A nanobody against a winged helix DNA-binding protein

The starting design is a 123-residue nanobody, modelled with all three binding loops against helices and neighbouring loops of a winged helix DNA-binding protein from Sulfolobaceae. The structures and binding effects described here, however plausible, are computed and have not been measured.

Target sequence: MRQREFLNPEQKILIALSDSQGMSVREIIERTKLGSKTVVDAVNYLVEIGLAKEEQQQEFPRKKIIRLTDKGKEISEYLKKIYDILNS

Starting nanobody: QVQLQESGGGLVQAGGSLRLSCAASERLSSFHRMGWFRQAPGREREFLAQITMVSGRTYYAESVKDRTTISRDNAKNTVYLEMNNLNADDTGIYFCAARLPFAPRGEGGFSYWGQGTQVTVSS

Predicted complex (target, then binder):
């Protein structure tokens, strides 16, 4: 079955993280509407290429959160503009 | 979760103006769009105005565009509705709404709503 998506999962995740102080994988799934395996795989890739990082929260409940790097944030700002044009 | 809080409603004289505020619990830039709707007793909810958060582009319902302005203050996480030259037909509950990116359809994809603020126009 062919499914046409202009933005791929990595790009959607970058958009979702753009204005947050970080999100858990569960929050990313909720915000992007992507499947859990898709999100986990995409987050791992974004961390591997230096656009995101995983951080352990120091305060209880000490959740693992995903946060953008400086490069990731810069890229995400361009993606937000693309998304706005696509959905204007 | 996303919370929206309207304020600024109340009693207004015909010919007067209103200025409503909608404070959001998240940065405005995290939303795709925010908008204003209203509902008069016994009628369906009516779209009034929206603003796209990245571009600032605005869109207005034809029936009110000549007297209505939507605006925002990113520093205060607040969106505003100004409407002038009020008449009795403007009486109703005014709702703020927000759309996140990737939202499903339905009322333009607005998934988050405030509780509403009553505006009553008297003569």
């Amino acid at each position: 079955m062919r499914q046409r998506e202009f933005l791929n999962p990595e790009q959607k995740i970058l958009i979702a993280l753009s204005d947050s102080q970080g999100m858990s994988v569960r929050e990313i799934i909720e915000r992007t509407k992507l499947g859990s395996k898709t999100v986990v795989d995409a987050v791992n890739y974004l961390v591997e290429i230096g656009l995101a990082k995983e951080e352990q929260q120091q305060e209880f409940p000490r959740k693992k959160i995903i946060r953008l790097t400086d490069k990731g944030k810069e890229i995400s700002e361009y993606l937000k503009k693309i998304y706005d044009i696509l959905n204007s | 979760q996303v919370q929206l809080q309207e304020s600024g409603g109340g009693l207004v004289q015909a010919g007067g103006s209103l200025r409503l505020s909608c404070a959001a619990s998240e940065r405005l830039s995290s939303f795709h769009r925010m908008g204003w709707f209203r509902q008069a007793p016994g009628r369906e909810r009516e779209f009034l105005a929206q603003i796209t958060m990245v571009s600032g582009r605005t869109y207005y319902a034809e029936s009110v565009k000549d007297r209505t302005t939507i605006s925002r203050d990113n520093a205060k996480n607040t969106v505003y509705l100004e409407m002038n030259n009020l008449n009795a037909d403007d009486t109703g509950i005014y709702f703020c709404a927000a759309r996140l990116p990737f939202a499903p359809r339905g009322e333009g994809g607005f998934s988050y709503w405030g509780q509403g603020t009553q505006v009553t126009v008297s003569s």

Numbering runs sequentially along each chain, without an antibody scheme. In CDR3, Pro101 and Phe102 lie against target Ile15 and Tyr83, and Leu100 against target Arg31. In CDR2, Val54 rests on target Lys80, Lys81 and Asp84. In CDR1, Glu26 forms a salt bridge with target Arg31, His32 meets target Tyr83 and Asn87, and Ser29 and Arg33 supply hydrogen bonds. Each step makes replacements in the best nanobody so far, called the working design.

Step 1 puts alanine in place of Pro104, a CDR3 residue that only grazes target Lys33. The replacement is expected to enhance affinity and is carried forward. Alanine makes no lasting target contact, so the contacts do not explain the gain. Removing the proline ring may let the loop settle more comfortably.

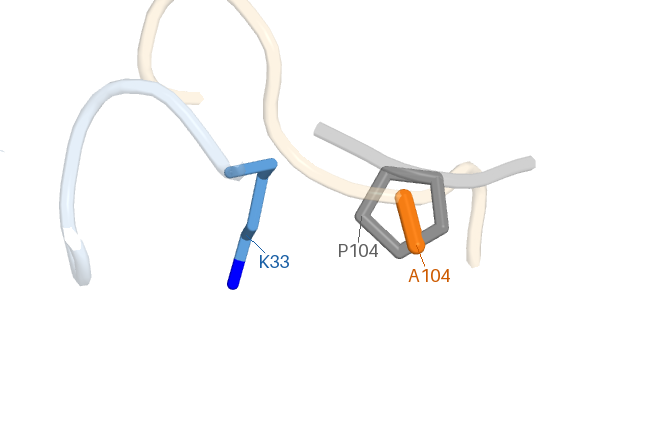
Alanine (orange) in place of Pro104 (gray), with target Lys33 (blue). In every panel, a dashed line is a polar contact in that particular model; the discussion ignores those that don't recur across predictions.

Step 2 tries aspartate in place of Ser30, which sits in CDR1 and lightly touches target Asp19. This variant is predicted to bind far more weakly and is dropped. It cannot be placed reliably on the target, possibly because the two carboxylates would repel each other.

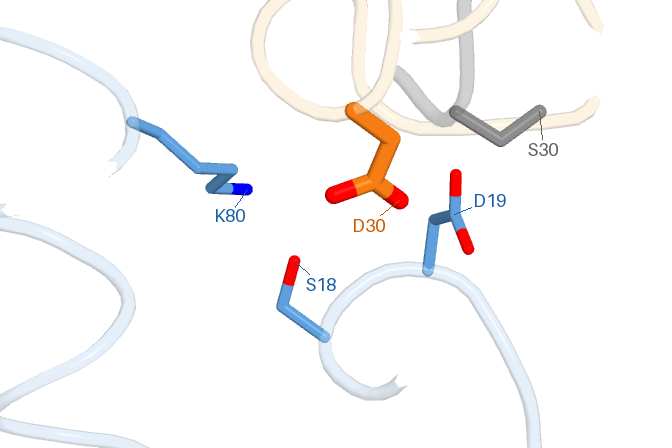
Aspartate in place of Ser30, with target Ser18, Asp19 and Lys80.

Step 3 introduces threonine in place of Ala103, another CDR3 residue brushing target Lys33. The result is expected to be a weaker binder, so alanine stays. Threonine finds no stable partner, and its branched side chain may constrain the loop while offering nothing in return.

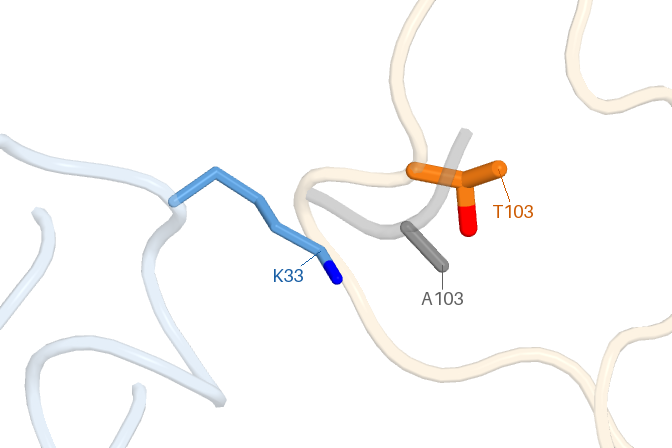
Threonine in place of Ala103, with target Lys33.

Step 4 puts aspartate in place of Leu100, which leans on target Arg31. This is expected to reduce affinity sharply, and leucine is retained. No dependable bound arrangement emerges. Although opposite charges might seem a natural match, nonpolar contact along the arginine side chain may matter more here.

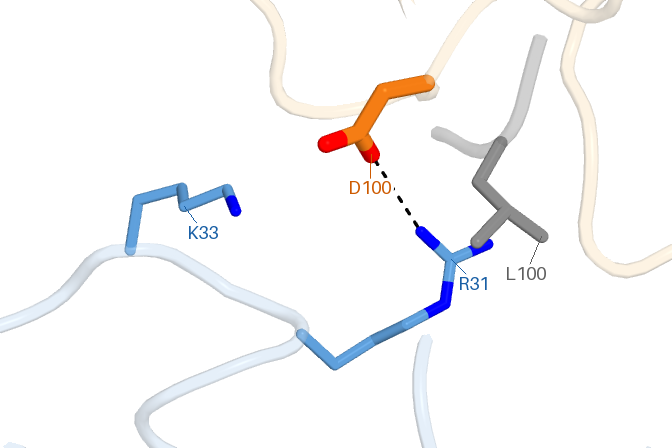
Aspartate in place of Leu100, with target Arg31 and Lys33.

Step 5 combines glutamine in place of Arg27, a CDR1 residue lying against target Asp19, with isoleucine in place of Leu100, beside target Arg31. The variant is predicted to bind much more weakly and is set aside. Its placement is uncertain. Losing a positive charge near the aspartate could hurt, as could moving the leucine's branch closer to the backbone, but the effects cannot be separated.

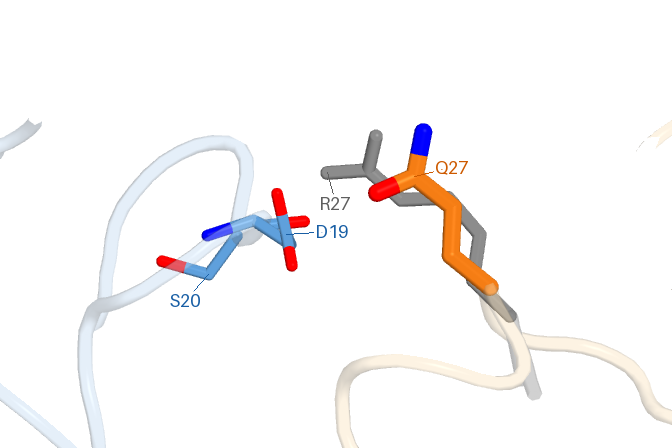
Glutamine in place of Arg27, with target Asp19 and Ser20.

Step 6 tests leucine in place of Phe102, which nestles among target Lys12, Ile15, Thr32 and Tyr83 and hydrogen bonds to that tyrosine through its own backbone. A far weaker binder is expected, so phenylalanine remains. There is no trustworthy complex to inspect, but leucine, though hydrophobic, probably cannot fill the space as a broad, flat ring does.

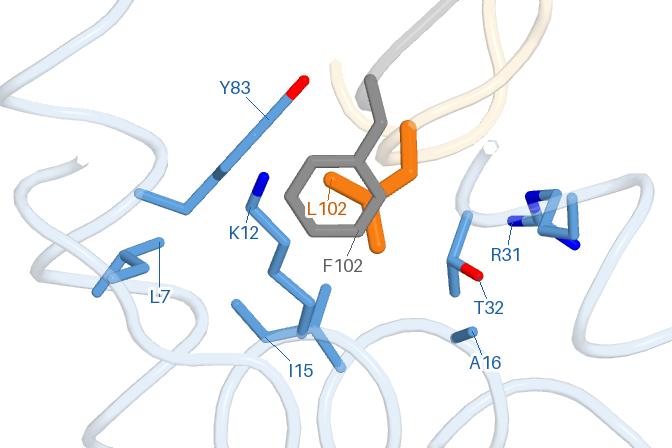
Leucine in place of Phe102, with target residues including Lys12, Ile15, Thr32 and Tyr83.

Step 7 changes CDR2, with tyrosine in place of Val54 and glutamate in place of Ser55. The valine rests on target Lys80, Lys81 and Asp84, while the serine just reaches that aspartate. Together the replacements are expected to reduce affinity greatly, and neither is kept. The bound geometry is unresolved. Tyrosine may crowd the helix, glutamate may repel the aspartate, or both.

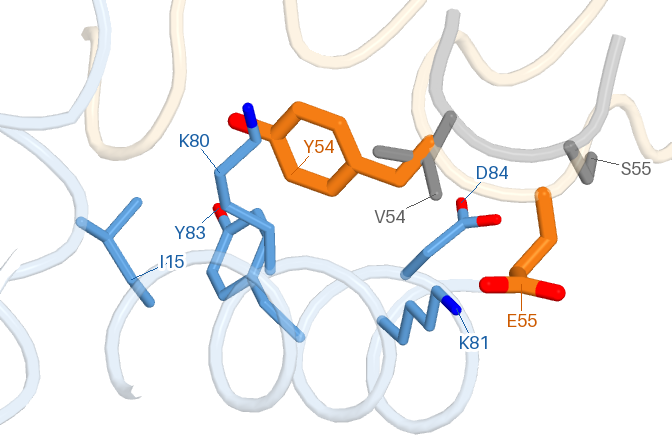
Tyrosine in place of Val54 and glutamate in place of Ser55, with target residues including Lys80, Lys81 and Asp84.

Step 8 puts arginine in place of Leu100, against target Arg31. The variant is predicted to bind more tightly and becomes the working design. The new arginine stays in contact with the target's, despite bringing two positive charges close. Elsewhere, binder Ser55 gains a hydrogen bond to target Asp84, and binder Glu26 loses its salt bridge to target Arg31. Arginine's long hydrocarbon stem and flat end may provide enough packing to outweigh the repulsion, which the short aspartate could not supply.

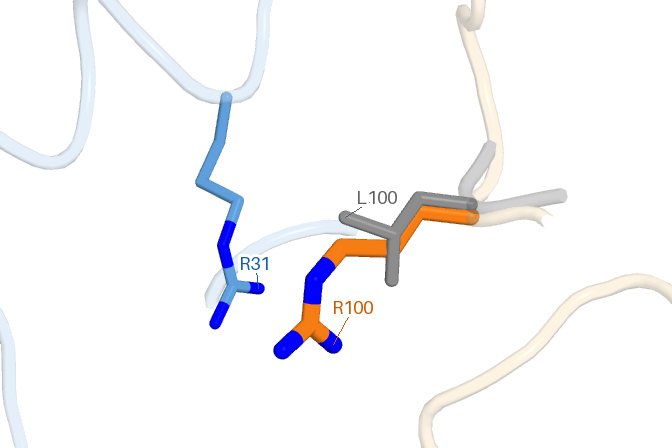
Arginine in place of Leu100, with target Arg31.

Step 9 tries tyrosine in place of Phe102, whose ring now meets target Lys12, Ile15 and Tyr83. Binding is predicted to be far weaker, and the working design stands. No reliable fit is found. Tyrosine adds only a hydroxyl, so the site may lack room or a polar partner for it. Taken with the leucine result, this suggests a close match to phenylalanine's shape.

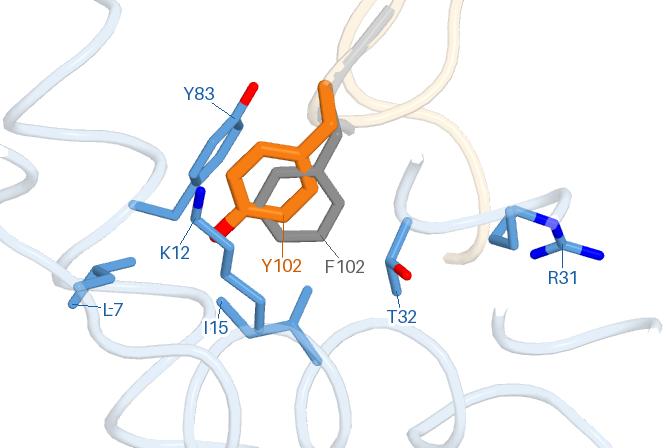
Tyrosine in place of Phe102, with target residues including Lys12, Ile15 and Tyr83.

Step 10 introduces valine in place of Pro101, which sits against target Ile15 and Tyr83. This is expected to be a much weaker binder and is discarded. Its contacts cannot be assigned with confidence. Valine is similar in size and also nonpolar, so the loss may reflect the way proline fixes the backbone next to binder Phe102.

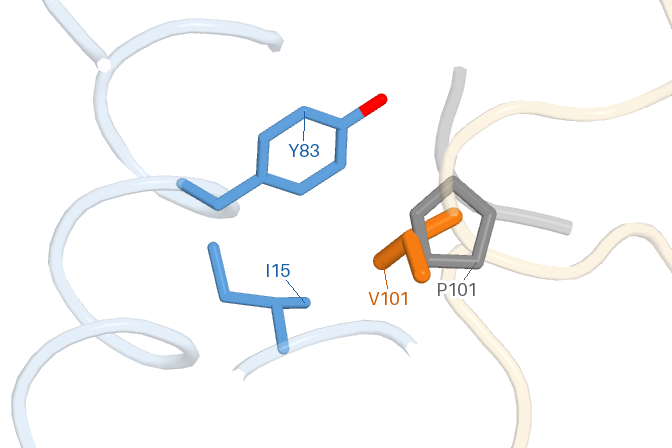
Valine in place of Pro101, with target Ile15 and Tyr83.

Step 11 puts the larger isoleucine in place of Pro101, facing the same two target residues. It is expected to reduce affinity severely, so proline stays. Again no convincing complex forms. Extra hydrophobic surface apparently cannot substitute for the shape and rigidity of the proline ring.

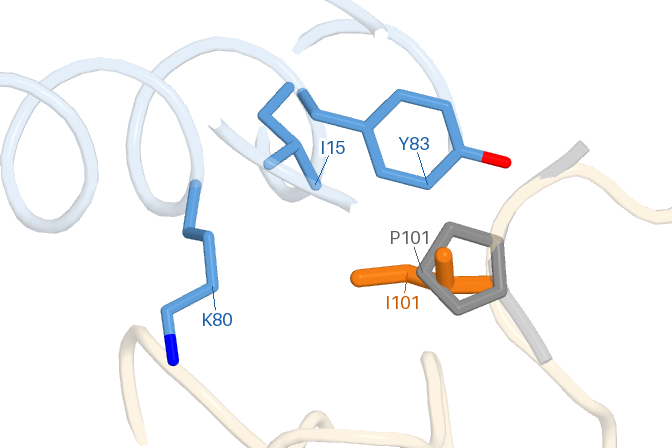
Isoleucine in place of Pro101, with target Ile15 and Tyr83.

Step 12 tests tyrosine in place of Arg27, which in the working design forms a salt bridge with target Asp19. Predicted affinity is essentially unchanged, and arginine is kept. Tyrosine makes no persistent target contact, while binder Arg57 comes to rest on target Ser88. That contact may offset the loss, or the salt bridge may contribute little, as is common for ion pairs exposed to water.

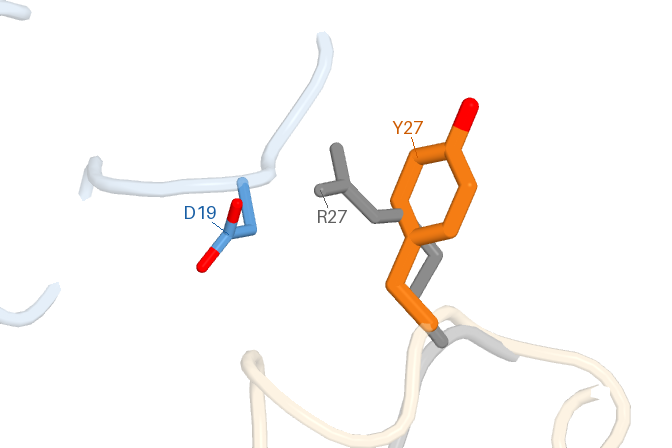
Tyrosine in place of Arg27, with target Asp19.

Step 13 pairs arginine in place of Ser29 with tyrosine in place of Ser30. The first serine hydrogen bonds to target Asp19 and, through its backbone, to target Lys80; the second now lies against that aspartate. The variant is predicted to bind more weakly, and both serines stay. Arginine keeps only the backbone bond, tyrosine contacts target Asp19 and Ser20, and binder Arg57 meets target Ser88. The lost hydrogen bond may outweigh the added packing, though neither replacement is tested alone.

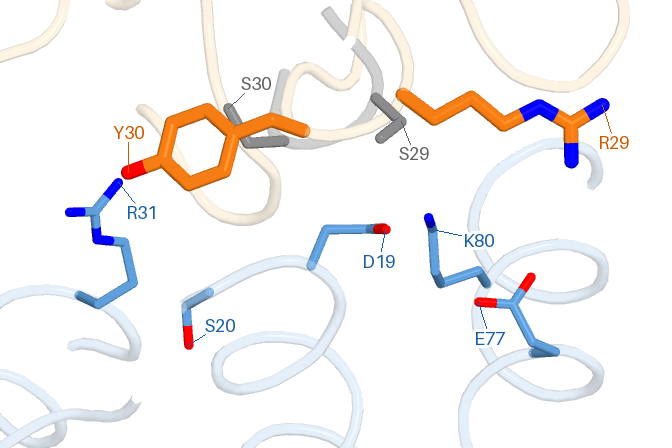
Arginine in place of Ser29 and tyrosine in place of Ser30, with target residues including Asp19, Ser20 and Lys80.

Step 14 puts asparagine in place of Arg100, which lies against the similarly charged target Arg31. A large drop in affinity is expected, so arginine remains. The variant has no well-defined position on the target. Asparagine removes the repulsion but, like aspartate, is short and polar, and probably lacks the packing surface that leucine and arginine offer.

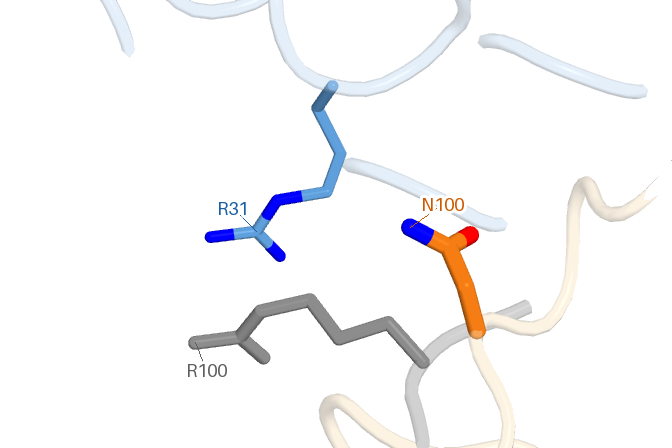
Asparagine in place of Arg100, with target Arg31.

Step 15 combines arginine in place of His32, which touches target Tyr83 and Asn87, with serine in place of Arg100, next to target Arg31. The result is predicted to bind far more weakly and is not kept. No clear binding mode appears. Serine fits the pattern of short polar residues faring poorly here, but the longer arginine could also disturb the histidine's site.

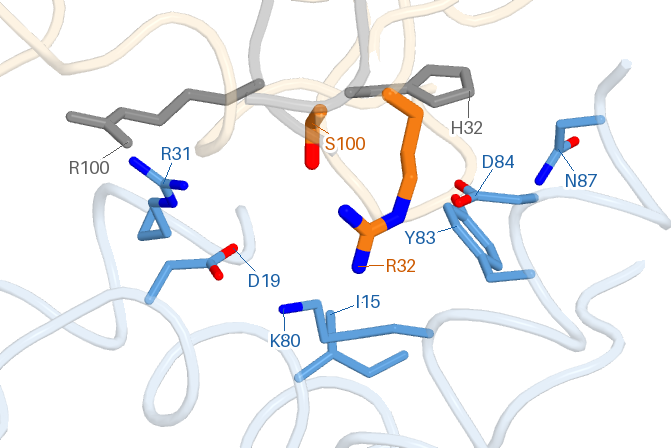
Arginine in place of His32 and serine in place of Arg100, with target residues including Arg31, Tyr83 and Asn87.

Step 16 introduces serine in place of Thr52, a CDR2 residue skimming target Asp84, and serine in place of Gly108, a CDR3 residue with no regular target contact. The pair is expected to enhance affinity, and both are carried forward. Binder Ser52 now hydrogen bonds to target Asp84, as does binder His32, which gives up its contact with target Asn87. Binder Ser108 finds no consistent partner on the target. The new bonds are a plausible cause, but an effect of Ser108 on loop shape cannot be excluded.

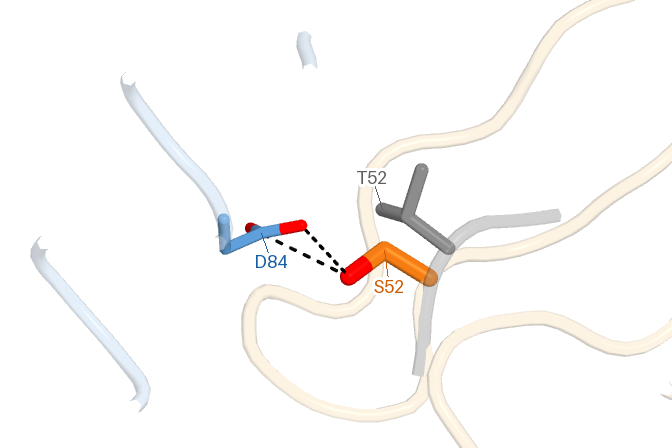
Serine in place of Thr52, with target Asp84.

The best design overall differs from the start by carrying Ser52, Arg100, Ala104 and Ser108. It is expected to be a far stronger binder than the starting nanobody, although confidence in its modelled interface is only moderate.

Final nanobody: QVQLQESGGGLVQAGGSLRLSCAASERLSSFHRMGWFRQAPGREREFLAQISMVSGRTYYAESVKDRTTISRDNAKNTVYLEMNNLNADDTGIYFCAARRPFAARGESGFSYWGQGTQVTVSS

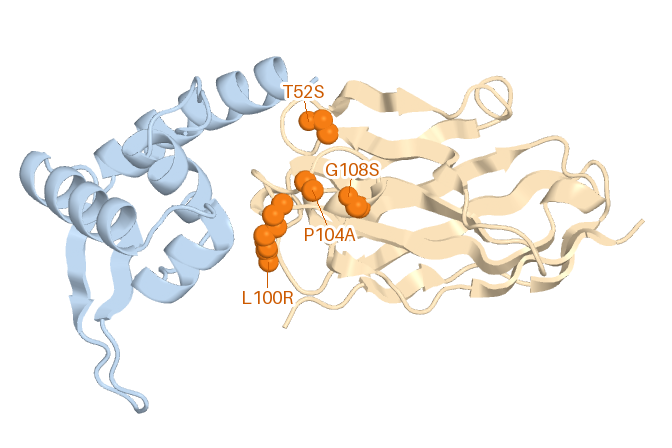
The whole final complex, with the target pale blue, the binder pale orange and the side chains that differ from the start as orange spheres.

Against this target, the predictions favor a nonpolar core of binder Pro101 and Phe102 on target Ile15 and Tyr83, where even conservative replacements fare very poorly. At binder position 100 they favor a side chain able to lie along target Arg31, with arginine ahead of leucine and short polar residues best avoided. Alanine is preferred to threonine at binder position 103 and to proline at 104.

Around that core, the predictions favor compact hydrogen-bonding side chains facing the target's aspartates: binder Ser29 for target Asp19, and binder His32, Ser52 and Ser55 for target Asp84. Binder Val54 rests on the helix alongside, and binder Arg33 bonds to the backbone of target Asn87, while Arg27 appears less critical. Acidic residues near either aspartate, and bulkier ones at binder positions 29, 30, 32 and 54, look unfavorable, though most of that evidence comes from paired replacements.